The target is the cell division protein ZapA from Eikenella.

Target sequence: MDSIDIFIDSYLDISFRAMTREGITDDDCDNLINSLSVVKGEYQDKDCIPKKLVNVFIDMLLYLWHCLEQQENIYNNIEQANKLKYLVNQLQYIASSMTAS

Starting nanobody (VHH), numbered sequentially along the chain: EVQLLESGGGLVQAGDSLRLSCAASGRTDSILISGWFRQAPGKEREFVAAIGGHGGSSYYADSVKGRFTISRDNAKNTVYLQMNSLKPEDTAIYYCAAVTKFVYYYADDESSWGYWGQGTQVTVSS

The two are predicted to dock like this:
Amino acid sequence: MDSIDIFIDSYLDISFRAMTREGITDDDCDNLINSLSVVKGEYQDKDCIPKKLVNVFIDMLLYLWHCLEQQENIYNNIEQANKLKYLVNQLQYIASSMTAS
Amino acid sequence: EVQLLESGGGLVQAGDSLRLSCAASGRTDSILISGWFRQAPGKEREFVAAIGGHGGSSYYADSVKGRFTISRDNAKNTVYLQMNSLKPEDTAIYYCAAVTKFVYYYADDESSWGYWGQGTQVTVSS
Repeated sequence: MDSIDIFIDSYLDISFRAMTREGITDDDCDNLINSLSVVKGEYQDKDCIPKKLVNVFIDMLLYLWHCLEQQENIYNNIEQANKLKYLVNQLQYIASSMTAS
Repeated sequence: EVQLLESGGGLVQAGDSLRLSCAASGRTDSILISGWFRQAPGKEREFVAAIGGHGGSSYYADSVKGRFTISRDNAKNTVYLQMNSLKPEDTAIYYCAAVTKFVYYYADDESSWGYWGQGTQVTVSS
């Protein structure tokens, strides 16, 4: 499995759990953040990014922000909401640094 | 694009077990989440269980936790619902459903589920 496939698999599983009452763990956040950092390392010297990664980036931050709102406003789980806020901020930083000139 | 076909429903007695199947066809690689809903006579359709398309994480409504197990066989593009210790209140039409896009997903909101099967009847007699 290449690094993008590892990242996408982690994102899809964590995204599913983020919308449930069980939520996500600190290890989930660390693993997802680290998997994207590996992808960044592979692509930092390239002028292109594969379409499958772009497809994830289009929806990722919006979806995780919806999960944050559900944890905070529906489930009243402030700890999960803060964890998702941290995750969104870290993923946004890495994705922005990969896609900026 | 995605077609879902349930099977395995029937008439059983309280305490029995039953396994439902949901065969997916078409663009099955686009399925992100598979799940089951049910509708009892005179009631609204309710969430039963869901399974992620990749990591295999599962989630259950409180009313079925510990009795029902959702699972997936990727080689057959089939999702299963194993129903143990069945009760008369489990009587319902069971619907398979799938999500192919995360944009506005809320776990209990049936409108977030884009694809549905035709349903299979489960009847549990006392």

All structures here are models, and every verdict on binding is predicted from the modeled interface rather than measured.

## Trial 1

With S58T + V103P, predicted affinity is much higher than for the starting design. In CDR3, Val103 only grazes the target, whereas Pro103 rests on target Met19 and makes a backbone hydrogen bond to target Tyr63. Position 58 in CDR2 stays peripheral. Proline may steady the loop, though neither mutation is tested alone. Both carry forward into the running best.

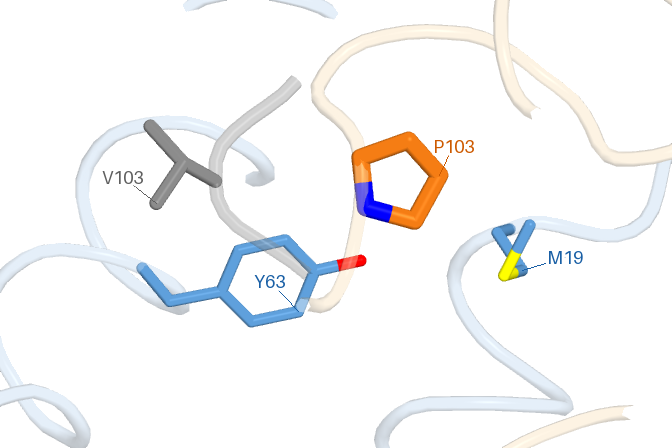
V103P (old side chain gray, new orange) with target Met19 and Tyr63 (blue), the old binder overlaid on the new pose. Throughout, dashed lines are the polar contacts of just the one model drawn; the text follows the consensus of the predictions, so the two can differ.

## Trial 2

S57Y + D108R scores far below the running best. In CDR2, Ser57 hydrogen-bonds to target Asp13, while the bulkier tyrosine only packs there. In CDR3, Arg108 cannot keep Asp108's salt bridge with target Arg21, and the binder shifts position. Losing these two polar links plausibly explains the drop.

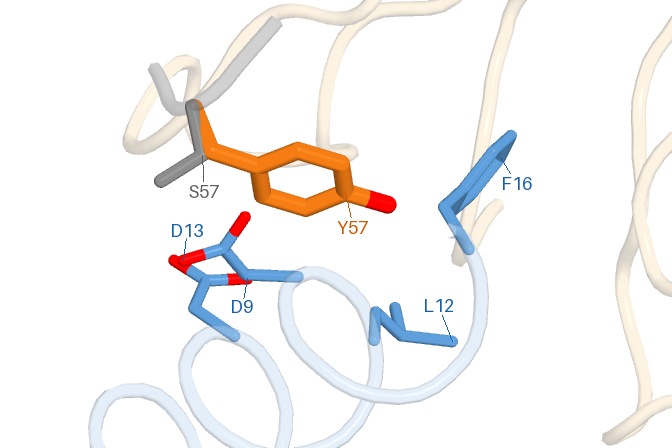
S57Y with target Asp9, Leu12, Asp13 and Phe16, the old binder overlaid on the new pose.

## Trial 3

F102L + Y106K, both in CDR3, is computed to be strongly unfavorable. Leu102 keeps the phenylalanine's contacts with target Leu12, Ser15 and Tyr63, and adds Tyr11. Tyr106 lies against target Met19, Thr20, Arg21 and Tyr75 and hydrogen-bonds to Gln71, but lysine hardly reaches this patch. The missing ring seems the likelier cause.

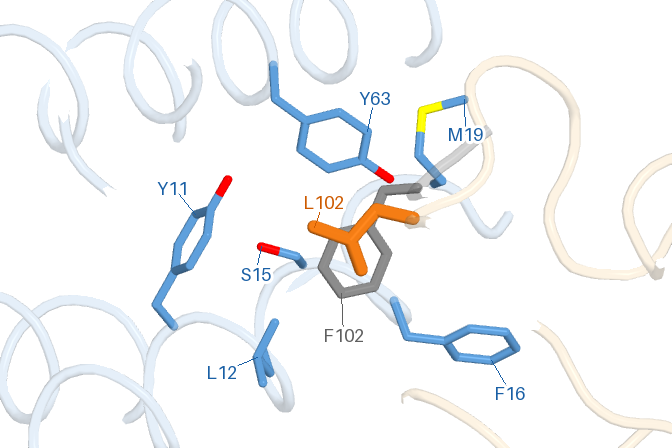
F102L with target Tyr11, Leu12, Ser15 and Tyr63.

## Trial 4

For H54K + P103W, predicted affinity is much lower. The mutations remove CDR2 His54, which hydrogen-bonds to target Asp9, and Pro103, whose backbone bonds to target Tyr63. The variant has no reliable modeled placement, so new contacts cannot explain the result.

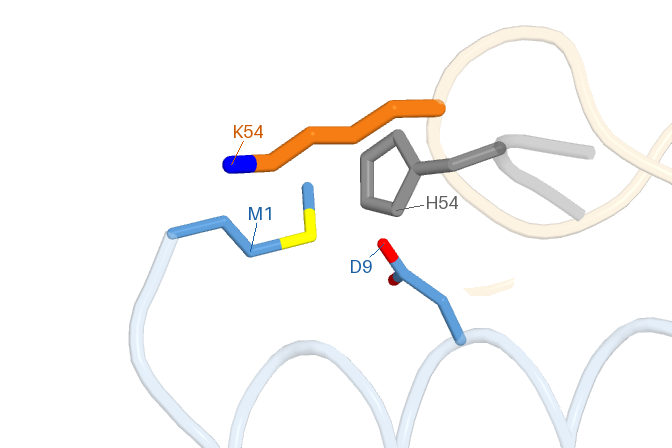
H54K with target Met1 and Asp9.

## Trial 5

I33Y + F102L + Y106F scores above the running best. In CDR1, Ile33 offers only nonpolar contact with target Phe16 and Met19. Tyr33 still packs against Phe16 and adds hydrogen bonds to the target backbone at Leu12 and Phe16. Leu102 sits against target Tyr11 and Tyr63. Phe106 gives up the hydrogen bond to target Gln71 but still covers Met19, Thr20 and Tyr75.

Tyr33's new bonds may account for the gain, although its effect is not isolated. Leucine is evidently tolerated at 102, which points further toward Lys106 in trial 3. All three mutations carry forward.

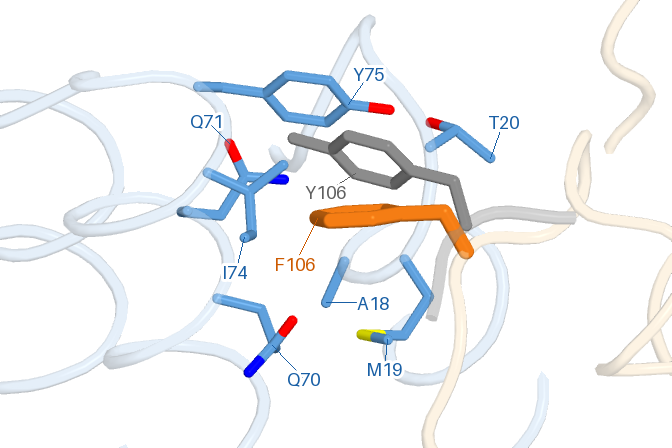
Y106F with target Met19, Thr20, Gln70, Gln71, Ile74 and Tyr75.

## Trial 6

Y33L + G52M is computed to be highly unfavorable. Leucine lacks the hydroxyl that lets Tyr33 bond to the target backbone, and methionine adds bulk where CDR2 Gly52 skims target Phe16. Either could matter, but the modeled complex is too uncertain to show what happens.

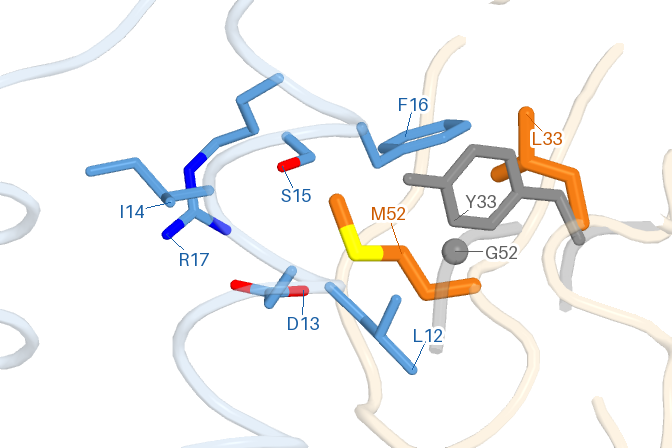
Y33L + G52M overlaid on the earlier pose, with target residues Leu12 through Arg17.

## Trial 7

Predicted affinity is far lower with G55D + L102E. In CDR2, Gly55 only brushes target Asp13. Asp55 gains a backbone hydrogen bond to it and a salt bridge to target Arg17, but brings two negative charges together. Glu102 likewise hydrogen-bonds to target Tyr11 while approaching target Asp59. Repulsion, along with the loss of both Tyr33 hydrogen bonds, probably outweighs the gains.

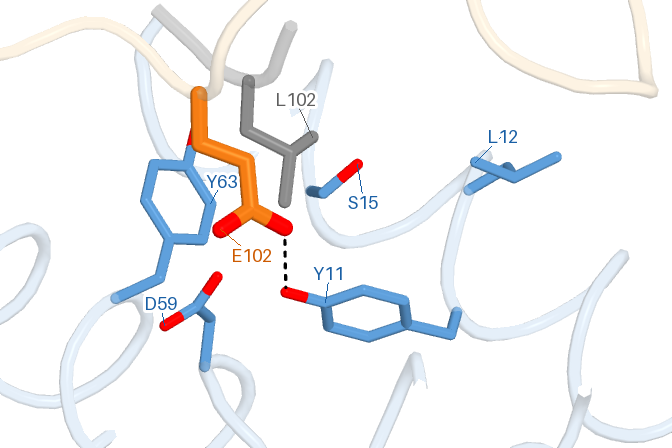
L102E with target Tyr11, Asp59 and Tyr63.

## Trial 8

G55A + L102I scores well below the running best. Ala55 finds no lasting contact, and Ile102 leaves target Tyr63 for Leu12 and Val56 while keeping Tyr11. The binder moves, losing the hydrogen bonds from Tyr33 to target Phe16 and from the Ser57 backbone to target Asp13. Even these conservative changes may alter loop shape enough to unseat it.

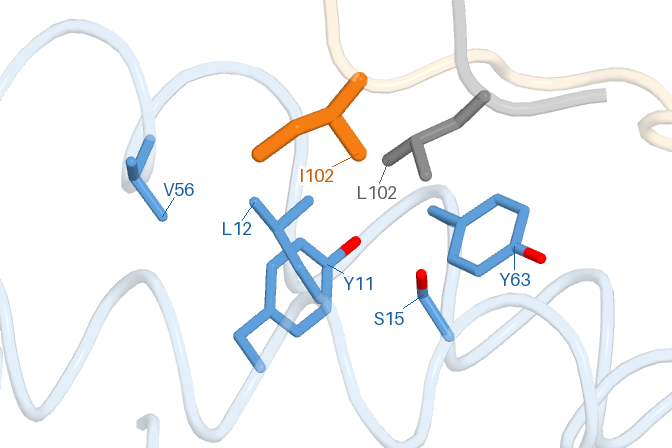
L102I with target Tyr11, Leu12, Val56 and Tyr63.

## Trial 9

With L102V + Y104T, predicted affinity is much lower. The shorter Val102 keeps target Tyr63 but no longer reaches Tyr11. Tyr104 in CDR3 packs against target Tyr63 and His66, with a backbone hydrogen bond to the latter, whereas threonine makes only glancing contact. Together, the smaller side chains appear to leave this aromatic surface poorly covered.

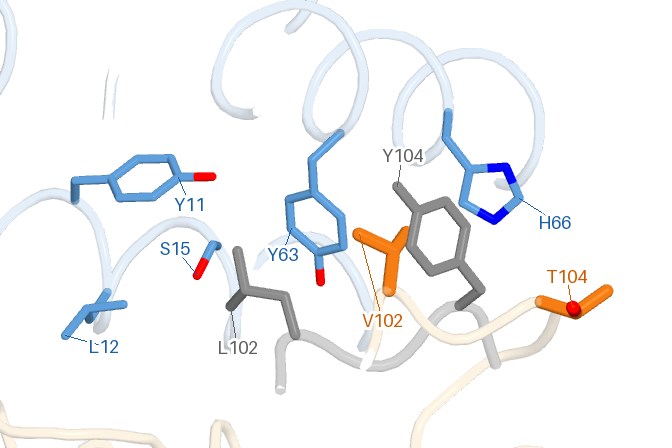
L102V + Y104T with target Tyr11, Tyr63 and His66.

## Trial 10

L32G + G56S is computed to be very unfavorable. Glycine removes the hydrophobic contact between CDR1 Leu32 and target Leu12, while position 56 in CDR2 grazes target Asp13 both before and after. The lost packing may contribute, but the contacts alone hardly explain so large a fall.

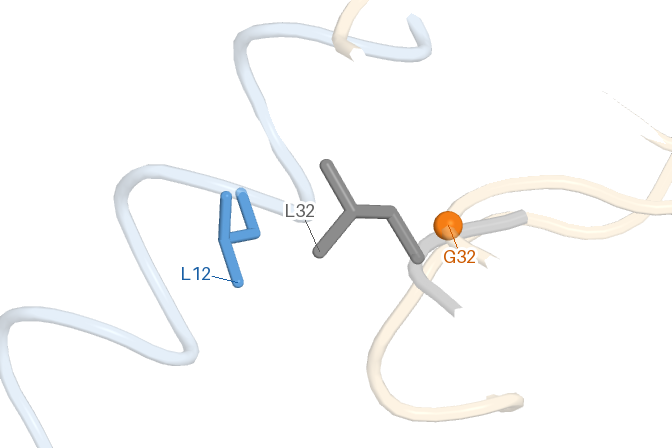
L32G with target Leu12.

## Trial 11

S57D + T58N + L102H scores far below the running best. Ser57 hydrogen-bonds to both Asp13 and Arg17 of the target, whereas aspartate pairs only with the arginine. Asn58 adds a backbone bond to that arginine, and His102 keeps leucine's partners while bonding to target Asp59. These gains apparently cannot offset losing the Asp13 links, both Tyr33 hydrogen bonds and Leu32's packing.

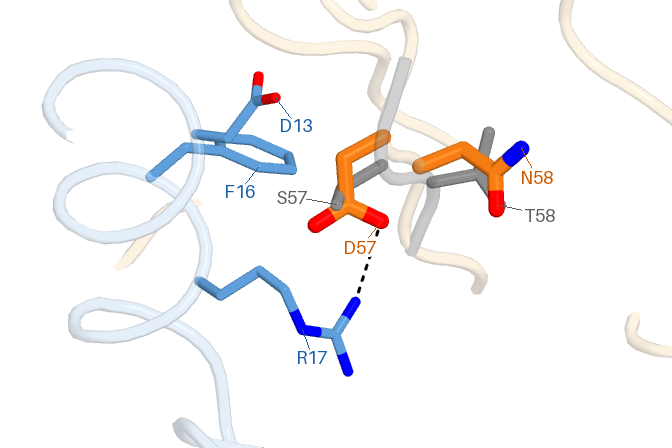
S57D + T58N with target Asp13, Phe16 and Arg17.

## Trial 12

Predicted affinity is considerably lower for Y33L + G55R. Leu33 still packs against target Phe16 but cannot make tyrosine's hydrogen bonds. Arg55 extends from a marginal position to form a salt bridge with target Asp9, while Ser57 loses its backbone bond to target Asp13. The new charge pair seems a poor exchange.

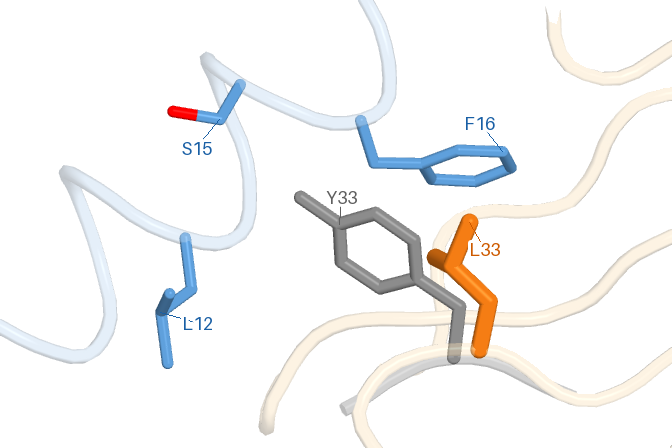
Y33L with target Leu12, Ser15 and Phe16.

## Trial 13

L32K + Y33M is computed to be unfavorable, though less severely than the preceding trial. Lys32 preserves leucine's packing on target Leu12, presumably through its carbon chain. Met33 keeps contact with target Phe16 but loses the bonds to the target backbone, again suggesting that packing alone cannot replace tyrosine here.

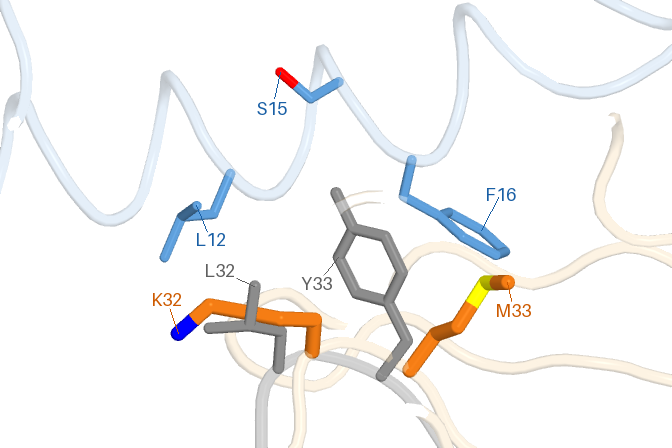
L32K + Y33M with target Leu12, Ser15 and Phe16.

## Trial 14

With I51V + F106Y, predicted affinity is higher than for the running best. Position 51 in CDR2 only skims target Phe16 with either residue. Restoring Tyr106 recovers the hydrogen bond to target Gln71 and packing on Arg21, and adds a backbone bond to target Tyr75. Tyr104's backbone bond moves from target His66 to Gln70. The contacts point to the restored hydroxyl, though a contribution from Val51 cannot be excluded. Both mutations carry forward.

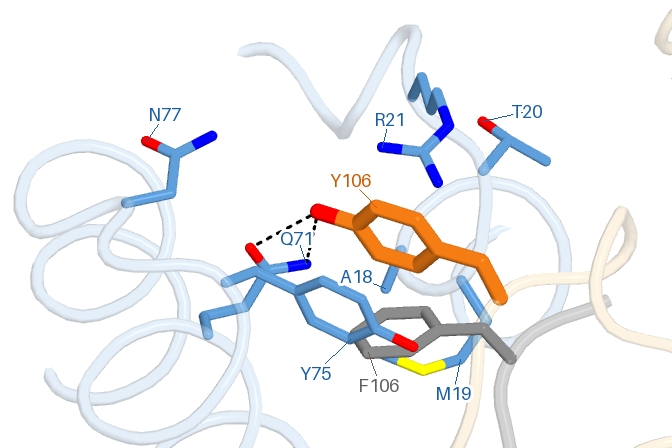
F106Y with target Met19, Thr20, Arg21, Gln71 and Tyr75.

## Trial 15

G55A + Y59L scores a long way below the running best. In CDR2, Tyr59 spans target Phe16, Thr20, Arg21 and Glu22 and hydrogen-bonds to the Arg21 backbone. Leucine retains only Thr20 and Glu22, a likely source of the drop. Ala55 gains a backbone bond to target Asp13, but Ser57 loses its own.

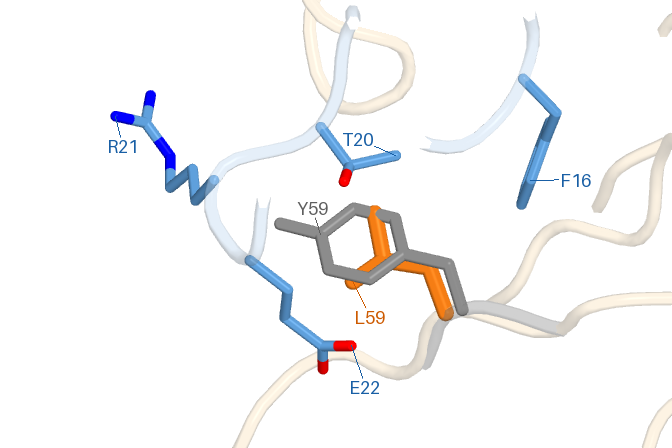
Y59L with target Phe16, Thr20, Arg21 and Glu22.

## Trial 16

Y59W + P103G is computed to be strongly unfavorable. Tryptophan is larger than Tyr59 and lacks the hydroxyl suited to bonding with the target Arg21 backbone, and glycine may loosen CDR3. No dependable binding arrangement emerges, so both explanations remain conjecture.

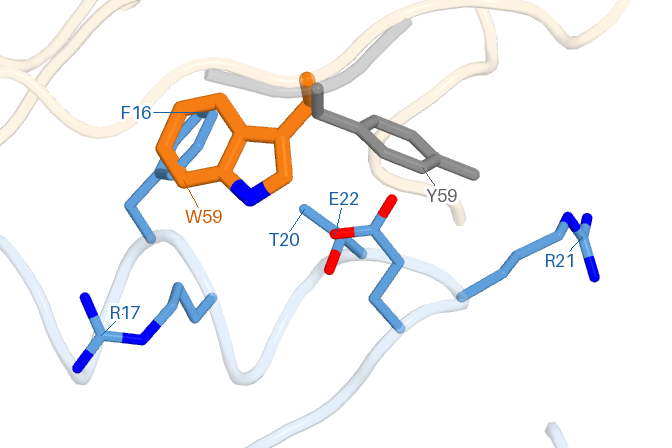
Y59W overlaid on the earlier pose, with target Phe16, Arg17, Thr20, Arg21 and Glu22.

## Trial 17

For Y33L + S57T + D108E, predicted affinity is far lower. Tyr33's hydroxyl is removed, a methyl group is added where Ser57 meets target Asp13 and Arg17, and the acid that pairs with target Arg21 grows longer. The variant's placement is too uncertain to tell which change matters.

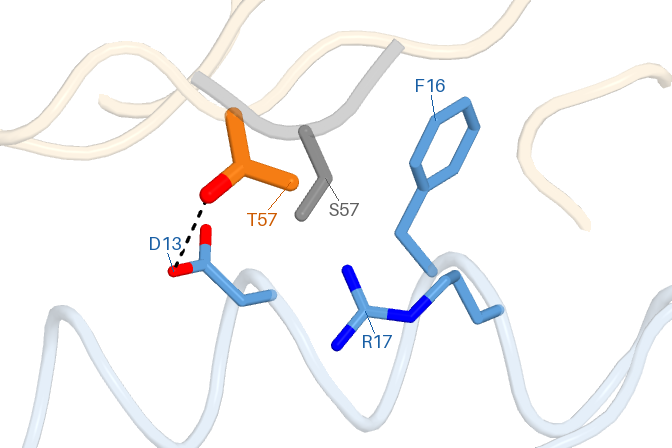
S57T with target Asp13, Phe16 and Arg17.

## Trial 18

G56P + P103L + Y105L scores far below the running best. Positions 56 and 105 barely meet the target before or after, but Leu103 loses proline's backbone bond to target Tyr63. Tyr104 also loses its bond to target Gln70, and Tyr106 its packing on target Thr20 and Arg21, suggesting a disturbance along CDR3.

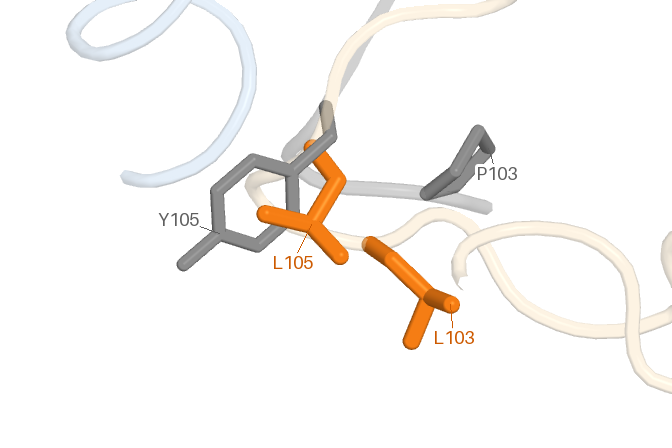
P103L + Y105L, with the old binder overlaid on the new pose.

## The final design and what ZapA favors

The best design overall comes from trial 14 and differs from the start by I33Y + I51V + S58T + F102L + V103P. Its predicted affinity is much higher than the starting design's, and its interface is modeled with confidence.

Final sequence: EVQLLESGGGLVQAGDSLRLSCAASGRTDSILYSGWFRQAPGKEREFVAAVGGHGGSTYYADSVKGRFTISRDNAKNTVYLQMNSLKPEDTAIYYCAAVTKLPYYYADDESSWGYWGQGTQVTVSS

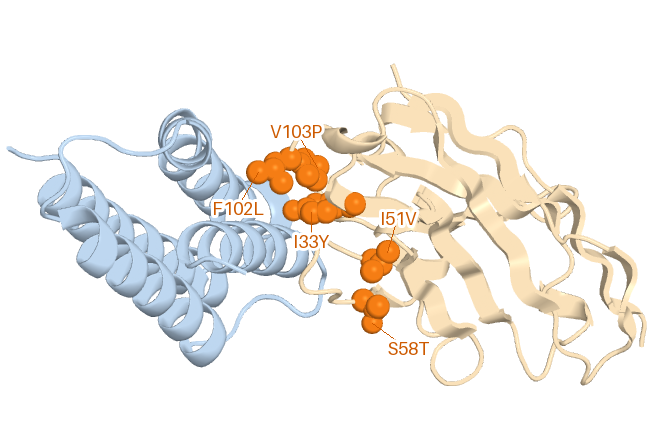
The whole final complex, with the target pale blue, the binder pale orange and side chains that differ from the start as orange spheres.

Along the target helix from Asp9 to Met19, the predictions favor packing combined with well-placed hydrogen bonds. Binder Leu32 covers target Leu12, Tyr33 packs on target Phe16 and bonds to the helix backbone, His54 meets target Asp9, and the small Ser57 links target Asp13 and Arg17. At the following loop, binder Tyr59 supplies a ring and a hydrogen bond, while Asp108 and framework Lys65 complement target Arg21 and Glu22, respectively.

In CDR3, the predictions favor leucine at 102 against target Tyr11 and Tyr63, proline at 103, and tyrosines at 104 and 106, the former over target His66 and Gln70 and the latter bonding to target Gln71.

Because mutations come in groups, single-position preferences remain inferences. The predictions argue against replacing the tyrosines at 33, 59, 104 and 106 with nonaromatic residues, placing acids beside target Asp13 or Asp59, or substituting the CDR2 glycines at 52, 55 and 56. They also disfavor gaining a salt bridge at the expense of existing hydrogen bonds.